Biochemist: Which surface of this Helicobacter thioesterase does the antibody Fv cover?

The target: MDEITNTALSERNIALDINTKLAGELTHMSTGVAHLNFTPTEDMRLDNRLVSSGFIFNSASFCALSAVNKRNSLVIGADIKFLAPIELGYTIKFKANALQDDTKKIEVQVEGFLLDIKVFYGMFYIAVFDKGIFKLKKGES

The starting binder: VH: QVQLQQSGAELVRPGTSVKVSCKASGYTLTDFGIEWIKQRPGQGLEWIGVIFPSTGNTNYNEKFRVKATLTADKSSSTAYMQLSSLTSDDSAVYFCARTPFAYWGQGTLVTVSA VL: DIVMTQAAPSVPVTPGESVSISCRSSKSLQNFFGVNNLFWFLQRPGQSPQVLIYRATLRHSGVPDRFSGSGSGTAFTLRISRVEAEDVGVYYCMQSLQEPFTFGSGTRLEIK

Predicted complex (target, then binder):
């Protein structure tokens, strides 16, 4: 069956233990696609009203993994840009699009938006492991 | 749903103090800052300051630094503003708002009368 | 402090028509990233202010698309197309570039 399908959010295969208060809430998943809403809170502040960029990265990483949605996958690298300051209480919408299917190394494009303005861009590199992450020498990754 | 419920109207004498409360519900108080805004008839809106309840950190408009004291009580989910040494110029409606101004309390009328 | 100027204290409008409300700042509200740090609020009679627009152009959730913000730097406009009776109230701009945040004096929208 080669059709593109939407994935029910309850059918996730990855990031099952993620703290969604810190990483955001998924709003859509389908083959190779994930959307996520993230609203930064006070414990994510850098200074004053500004959000520390690491929390933006964490949400984008979660979105990327969700677009892949495969057991035993891990972000192993990323090329990212923070295109605008992010402030406390503004909701960022992330959209992730995986560029490969059925491979052990997947590139995932992630964009973050404040409404229609892009505030984040990243290319995430994700490895998929057949037997589990702690068995890293078993196959190509 | 997010709500900010403010305490009721106050009629007070010059030279005294008043404490206005802003009770948060529908979210955790320590997740967002609380802004305070003054509105006098004919003089528009003035930003008083902000408190970040997670740390208790505050930033004040210098105009209000001596007049206003912002505090928060995590256990009661309530932010407070105390106004000291009241004069007739302090007669106004005072609002609390959650950062970044998407949710506002209903306002508290403070009337300073001899 | 940044001074915010709303030159018109009131504007009359016929229901169904469009109106524009202007706001100017004494200093550019644009930060290093090109973001314009400007809010628009509506205060209806007897109510608290409500946010309509942030960052000069971004509509807050639930705000009808007949409200639009434009401008950059020191000059900003709120446009209201197809004005309805419920749009009556006072419109304020506010800068959020630097503390203290400062408001314009307000522009009252009147249905005639």
């Amino acid at each position: 069956m080669d059709e593109i399908t939407n994935t029910a959010l309850s059918e996730r295969n990855i990031a099952l233990d993620i703290n969604t208060k810190l990483a955001g809430e998924l709003t859509h998943m389908s083959t190779g696609v994930a959307h996520l809403n993230f609203t930064p809170t006070e414990d994510m502040r850098l200074d004053n009203r500004l959000v520390s960029s690491g929390f933006i990265f964490n949400s984008a990483s979660f979105c990327a993994l969700s677009a892949v949605n495969k057991r035993n996958s891990l972000v192993i690298g990323a090329d990212i840009k923070f295109l605008a300051p992010i402030e406390l209480g503004y909701t960022i919408k992330f959209k992730a699009n995986a560029l490969q299917d059925d491979t052990k190394k997947i590139e995932v494009q992630v964009e973050g938006f404040l409404l229609d303005i892009k505030v984040f861009y990243g290319m995430f590199y994700i490895a998929v492991f057949d037997k589990g992450i702690f068995k890293l020498k078993k196959g190509e990754s | 749903q997010v709500q900010l419920q403010q305490s009721g109207a106050e009629l007070v004498r010059p030279g005294t103090s008043v404490k206005v409360s802003c009770k948060a519900s529908g979210y955790t108080l320590t997740d967002f800052g609380i802004e305070w805004i003054k509105q006098r008839p004919g003089q528009g809106l003035e930003w008083i300051g902000v408190i970040f309840p997670s740390t208790g950190n505050t930033n004040y408009n210098e105009k209000f630094r001596v007049k206003a004291t912002l505090t928060a009580d995590k256990s009661s989910s309530t932010a407070y503003m105390q106004l000291s040494s009241l004069t007739s110029d302090d007669s106004a409606v005072y609002f609390c708002a959650r950062t970044p101004f998407a949710y506002w309390g209903q306002g508290t009328l403070v009337t300073v009368s001899a | 402090d940044i001074v915010m100027t709303q030159a018109a204290p009131s504007v009359p409008v016929t229901p169904g028509e469009s109106v524009s409300i202007s706001c100017r700042s004494s200093k550019s509200l644009q930060n290093f990233f090109g973001v314009n740090n400007l809010f628009w609020f509506l205060q209806r009679p007897g109510q608290s202010p409500q946010v309509l627009i942030y960052r000069a152009t971004l509509r807050h959730s639930g705000v009808p698309d007949r409200f639009s913000g434009s401008g950059s730097g020191t000059a900003f406009t709120l446009r209201i197309s197809r004005v309805e009776a419920e749009d009556v109230g006072v419109y304020y701009c506010m800068q959020s570039l630097q503390e203290p945040f400062t408001f314009g004096s307000g522009t009252r929208l009147e249905i005639k």

Structural biologist: Mostly loops, with a polar patch around E42, N48 and R49 and a largely hydrophobic one including P85, Y90 and L115. Binder residues carry HC or LC, for heavy or light chain; unmarked residues are the target's. Numbering is sequential along each chain. All structures and outcomes are computed, with no experimental confirmation.

Biochemist: Take the start as the reference. What about HC G to H at position 33, HC P to M at position 100 and LC L to Y at position 58?

Structural biologist: HC G33 grazes E42 and L88, HC P100 rests on G89 and Y90, and LC L58 meets L114, L115 and I117. Computed binding goes down sharply. The mutant cannot be placed reliably, leaving the cause unclear.

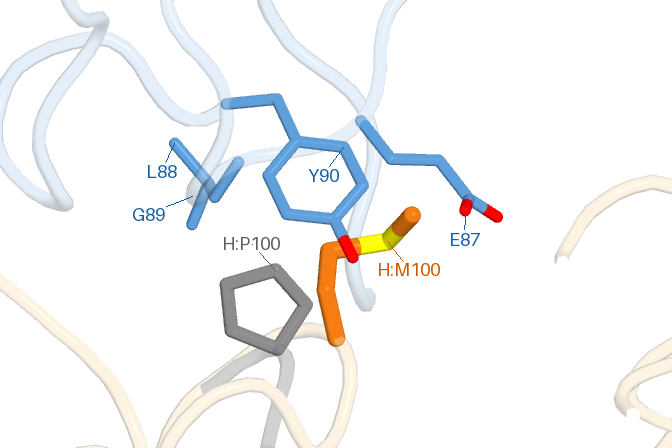
HC P to M at position 100, old side chain gray and new orange, with target E87, L88, G89 and Y90 in blue. Only one of the repeated predictions is pictured each time, with dashes for its possible hydrogen bonds; some don't hold up in repeat predictions, and the text doesn't count them.

Biochemist: And HC F to L at position 52, HC T to A at position 55 and LC F to Y at position 101?

Structural biologist: HC F52 lies against E42, R45, N48, R49 and L88, HC T55 skims E42 and R45, and LC F101 contacts R49. This is predicted to weaken binding. LC Y101 adds a hydrogen bond to R49, but HC L52 keeps only E42 and R45, and neighbouring hydrogen bonds to E42 and N48 disappear. Leucine may underfill the site.

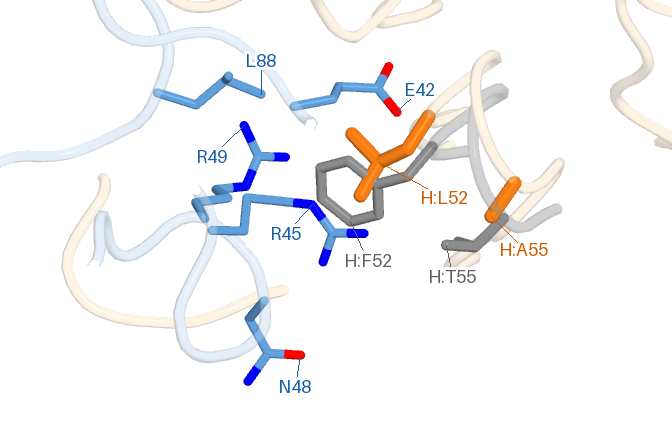
HC F to L at position 52 and T to A at position 55, near target E42, R45 and N48.

Biochemist: How about HC D to Y at position 31, HC N to F at position 59 and LC F to L at position 33?

Structural biologist: HC D31 forms a salt bridge with K21, HC N59 hydrogen-bonds to N48, and LC F33 covers L83, A84 and P85. The mutant is a far poorer predicted binder. No dependable complex emerges, though losing those polar pairings could contribute.

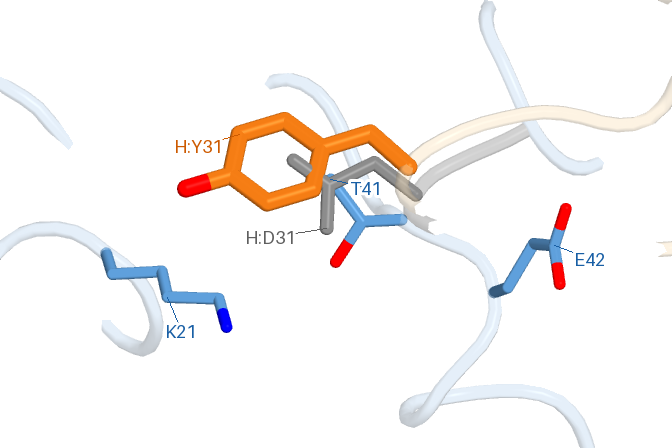
HC D to Y at position 31, beside target K21, T41 and E42.

Biochemist: What of HC D to L at position 31, HC F to L at position 52 and LC F to Y at position 33?

Structural biologist: The originals engage K21, the polar patch and L83 to P85, respectively. This is predicted to be strongly deleterious. Its placement is uncertain, but leucine cannot replace the charge facing K21.

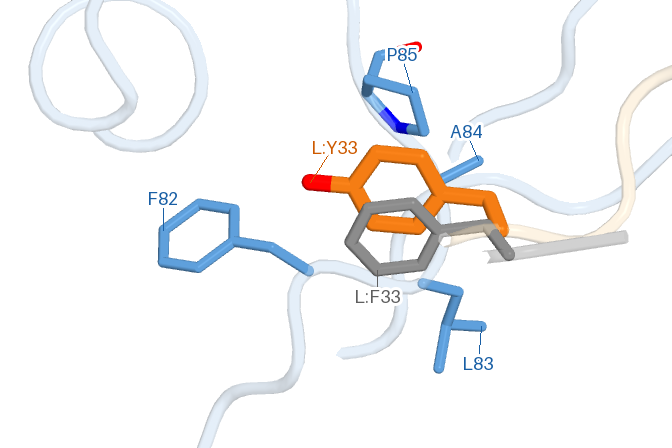
LC F to Y at position 33, overlaid on the reference pose, with target F82 to P85.

Biochemist: And HC T to S at position 99, HC P to A at position 100 and LC N to D at position 31?

Structural biologist: HC T99 brushes R49, L88 and G89, HC P100 sits on G89 and Y90, and LC N31 just reaches P85. Computed binding goes down steeply. There is no trustworthy pose; replacing proline might loosen the HC loop.

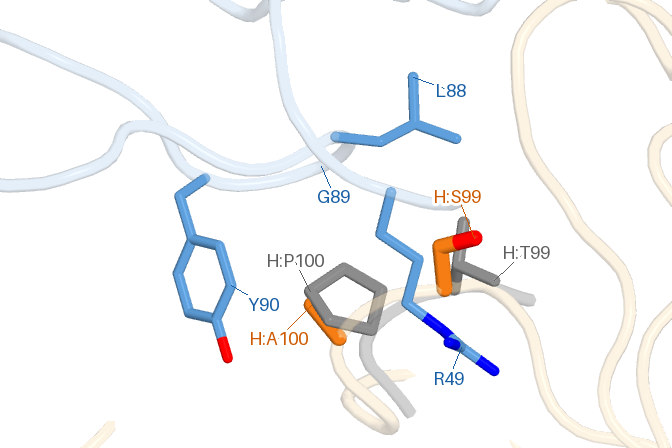
HC P to A at position 100 and T to S at position 99, with target R49, G89 and Y90.

Biochemist: What about HC F to Y at position 52, HC N to K at position 57 and LC N to D at position 31?

Structural biologist: HC F52 spans the polar patch, HC N57 has no stable contact, and LC N31 grazes P85. This is predicted to strengthen binding and becomes the reference. HC Y52 keeps the ring's partners except R49. HC K57 hydrogen-bonds to N48, which may help despite the like charge of nearby R45, but no mutation is isolated.

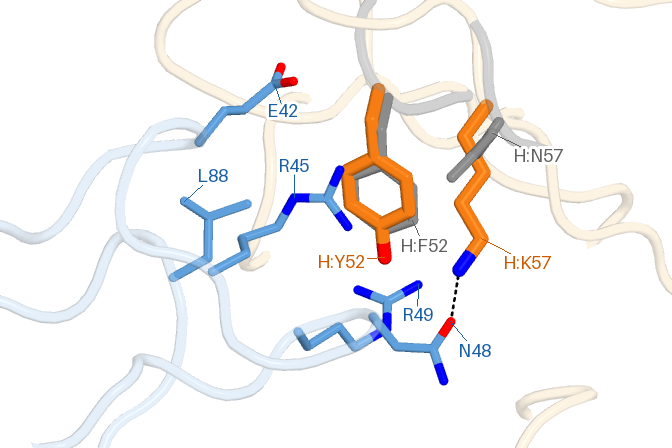
HC F to Y at position 52 and N to K at position 57, with target R45, N48 and R49.

Biochemist: How about HC F to T at position 32, HC P to I at position 100 and LC F to W at position 101?

Structural biologist: HC F32 nestles against T39, T41, L88 and G89, HC P100 against G89 and Y90, and LC F101 against R49. This is predicted to weaken binding greatly. HC I100 and LC W101 keep those partners, but HC T32 makes only glancing contact and the K21 salt bridge goes. The lost ring probably matters.

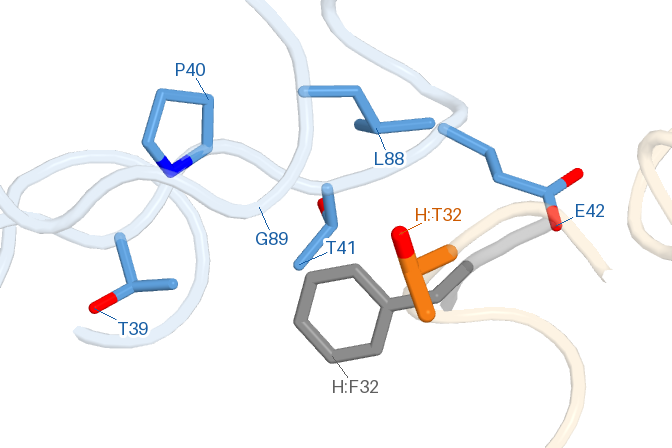
HC F to T at position 32, among target T39, T41, L88 and G89.

Biochemist: And in LC, F to L at position 33, Y to Q at position 54 and F to T at position 101?

Structural biologist: LC F33 covers L83 to P85, LC Y54 meets Y90, L114 and L115, and LC F101 flanks R49. The mutant is a much poorer predicted binder. These positions let go of L83, L114, L115 and R49, suggesting that smaller side chains fall short.

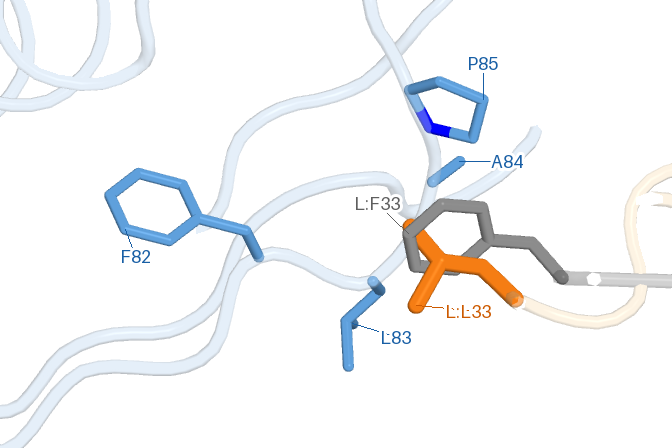
LC F to L at position 33, beside target F82 to P85.

Biochemist: What of HC F to H at position 32, LC F to Y at position 33 and LC Y to M at position 54?

Structural biologist: Those rings lie around T41, P85 and Y90, respectively. Computed binding goes down. LC Y33 preserves its contacts, but HC H32 retains only a backbone hydrogen bond to E42, and LC M54 loses L114. Reduced packing is the likely cost.

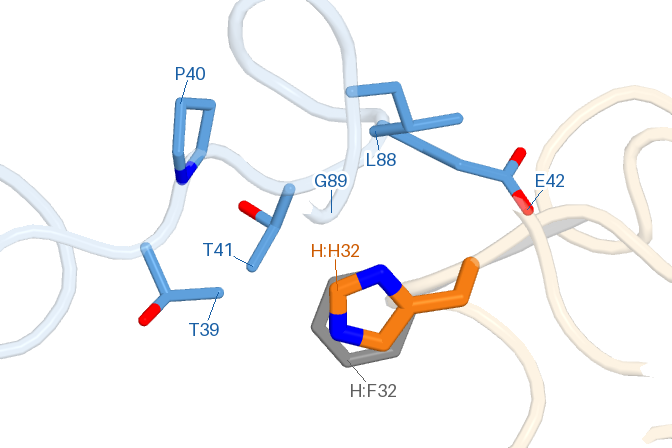
HC F to H at position 32, near target T39, T41 and E42.

Biochemist: And HC V to N at position 50, HC Y to F at position 52 and LC Y to K at position 54?

Structural biologist: HC V50 skims R49, HC Y52 occupies the polar patch, and LC Y54 contacts Y90, L114 and L115. This is predicted to be highly deleterious. No reliable arrangement appears; lysine plausibly suits that hydrophobic surface poorly.

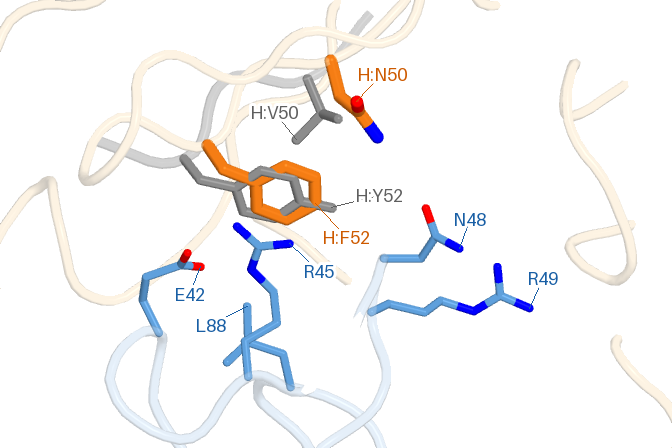
HC Y to F at position 52 and V to N at position 50, with target E42, N48 and R49.

Biochemist: How about HC F to N at position 32, LC F to I at position 33 and LC Y to M at position 54?

Structural biologist: These are again the rings near T41, P85 and Y90. Computed binding goes down markedly. HC N32 touches only lightly, LC I33 loses L83, and LC M54 holds just Y90. Aromatic bulk seems important.

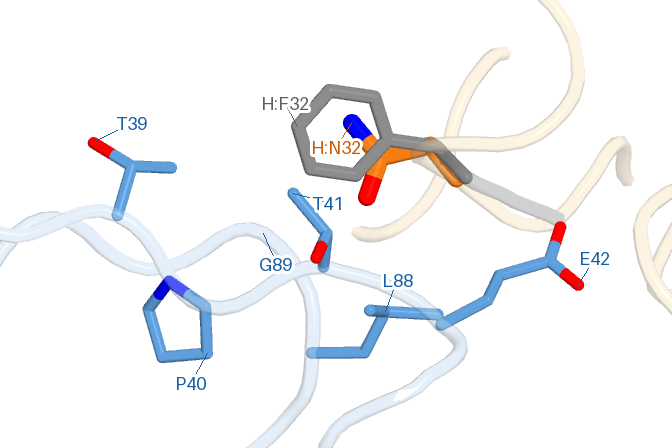
HC F to N at position 32, near target P40, E42, L88 and G89.

Biochemist: What about LC N to H at position 37?

Structural biologist: LC N37 brushes E87. The mutation is predicted to be beneficial and joins the reference. LC H37 grazes P85 and E87, while HC T99 settles against L88, so the benefit may be indirect.

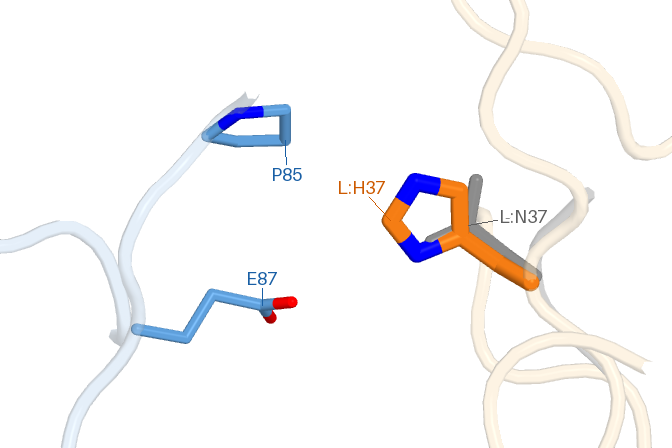
LC N to H at position 37, beside target P85 and E87.

Biochemist: And HC E to F at position 35, HC S to K at position 54 and LC V to S at position 35?

Structural biologist: HC E35 forms a salt bridge with R49, HC S54 hydrogen-bonds to E42, and LC V35 skims A84 and P85. This is predicted to weaken binding severely. HC K54 pairs with D43, apparently too little to offset the lost R49 bridge and E42 hydrogen bonds.

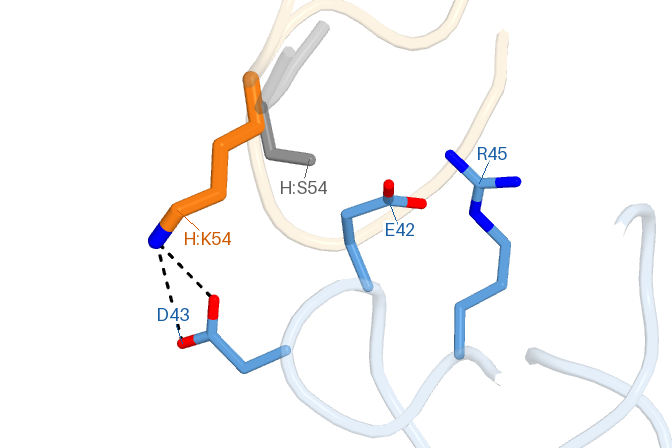
HC S to K at position 54, with target E42, D43 and R45.

Biochemist: What of HC G to P at position 33, HC P to T at position 53 and LC H to Q at position 60?

Structural biologist: HC G33 lightly touches E42 and L88, HC P53 grazes E42, and LC H60 has no lasting contact. Computed binding goes up, making this the reference. HC P33 presses against E42 and L88, and HC T53 hydrogen-bonds to E42. Together these may outweigh HC F32 losing its hold on both.

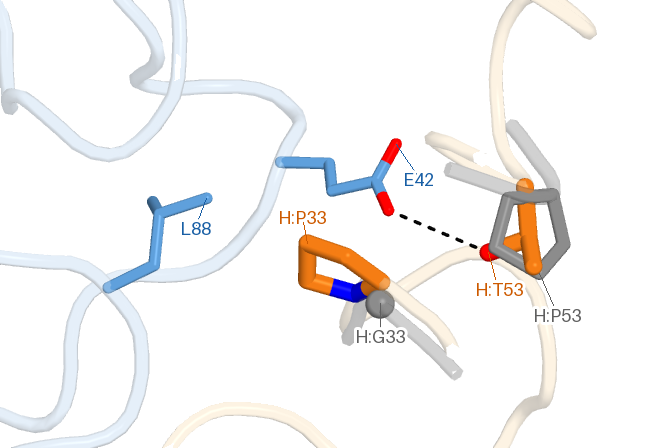
HC G to P at position 33 and P to T at position 53, with target E42 and L88.

Biochemist: And HC T to R at position 30, HC E to K at position 35 and LC L to R at position 58?

Structural biologist: HC T30 brushes E42, HC E35 pairs with R49, and LC L58 meets L114, L115 and I117. The mutant is a far poorer predicted binder. HC R30 gains a salt bridge to D43, but HC K35 loses R49 and LC R58 keeps only I117. Positive charge probably suits neither of those two sites.

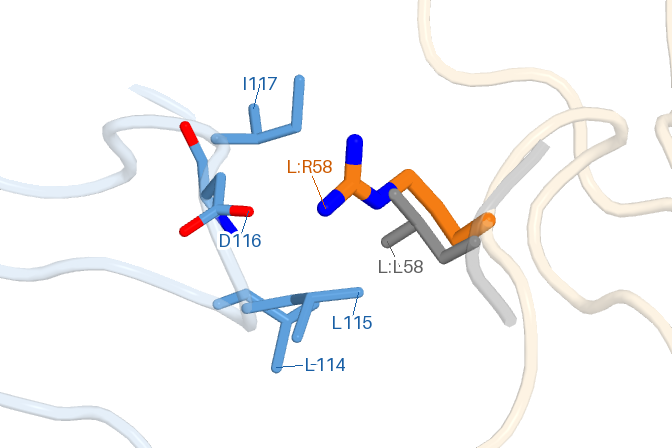
LC L to R at position 58, near target L114 to I117.

Biochemist: Which design comes out best overall?

Structural biologist: The current reference, a far better predicted binder than the start. It carries HC P33, HC Y52, HC T53, HC K57, LC D31, LC H37 and LC Q60.

Its sequence: VH: QVQLQQSGAELVRPGTSVKVSCKASGYTLTDFPIEWIKQRPGQGLEWIGVIYTSTGKTNYNEKFRVKATLTADKSSSTAYMQLSSLTSDDSAVYFCARTPFAYWGQGTLVTVSA VL: DIVMTQAAPSVPVTPGESVSISCRSSKSLQDFFGVNHLFWFLQRPGQSPQVLIYRATLRQSGVPDRFSGSGSGTAFTLRISRVEAEDVGVYYCMQSLQEPFTFGSGTRLEIK

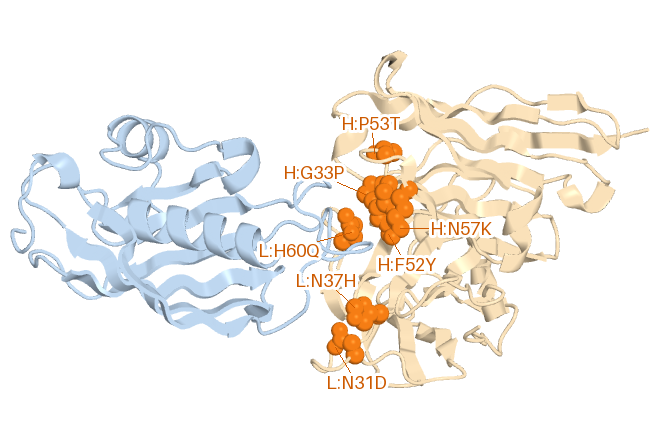
The whole final complex, target pale blue and binder pale orange, with mutated side chains as orange spheres.

Biochemist: So what does this target want?

Structural biologist: Most mutations come in groups, so individual preferences are inferences. The predictions favor acidic HC D31 and HC E35 opposite K21 and R49, with LC E99 also pairing with R49 and LC R55 with E87. Around E42 they favor compact HC P33 and the small hydrogen-bonding HC T53 and HC S54, with polar HC N59 facing N48.

For packing, they favor aromatic rings at HC positions 32 and 52 and LC positions 33, 54 and 101, plus hydrophobic LC L58. They disfavor shrinking those rings, giving up the K21 or R49 salt bridges, and putting positive charge against L114 and L115.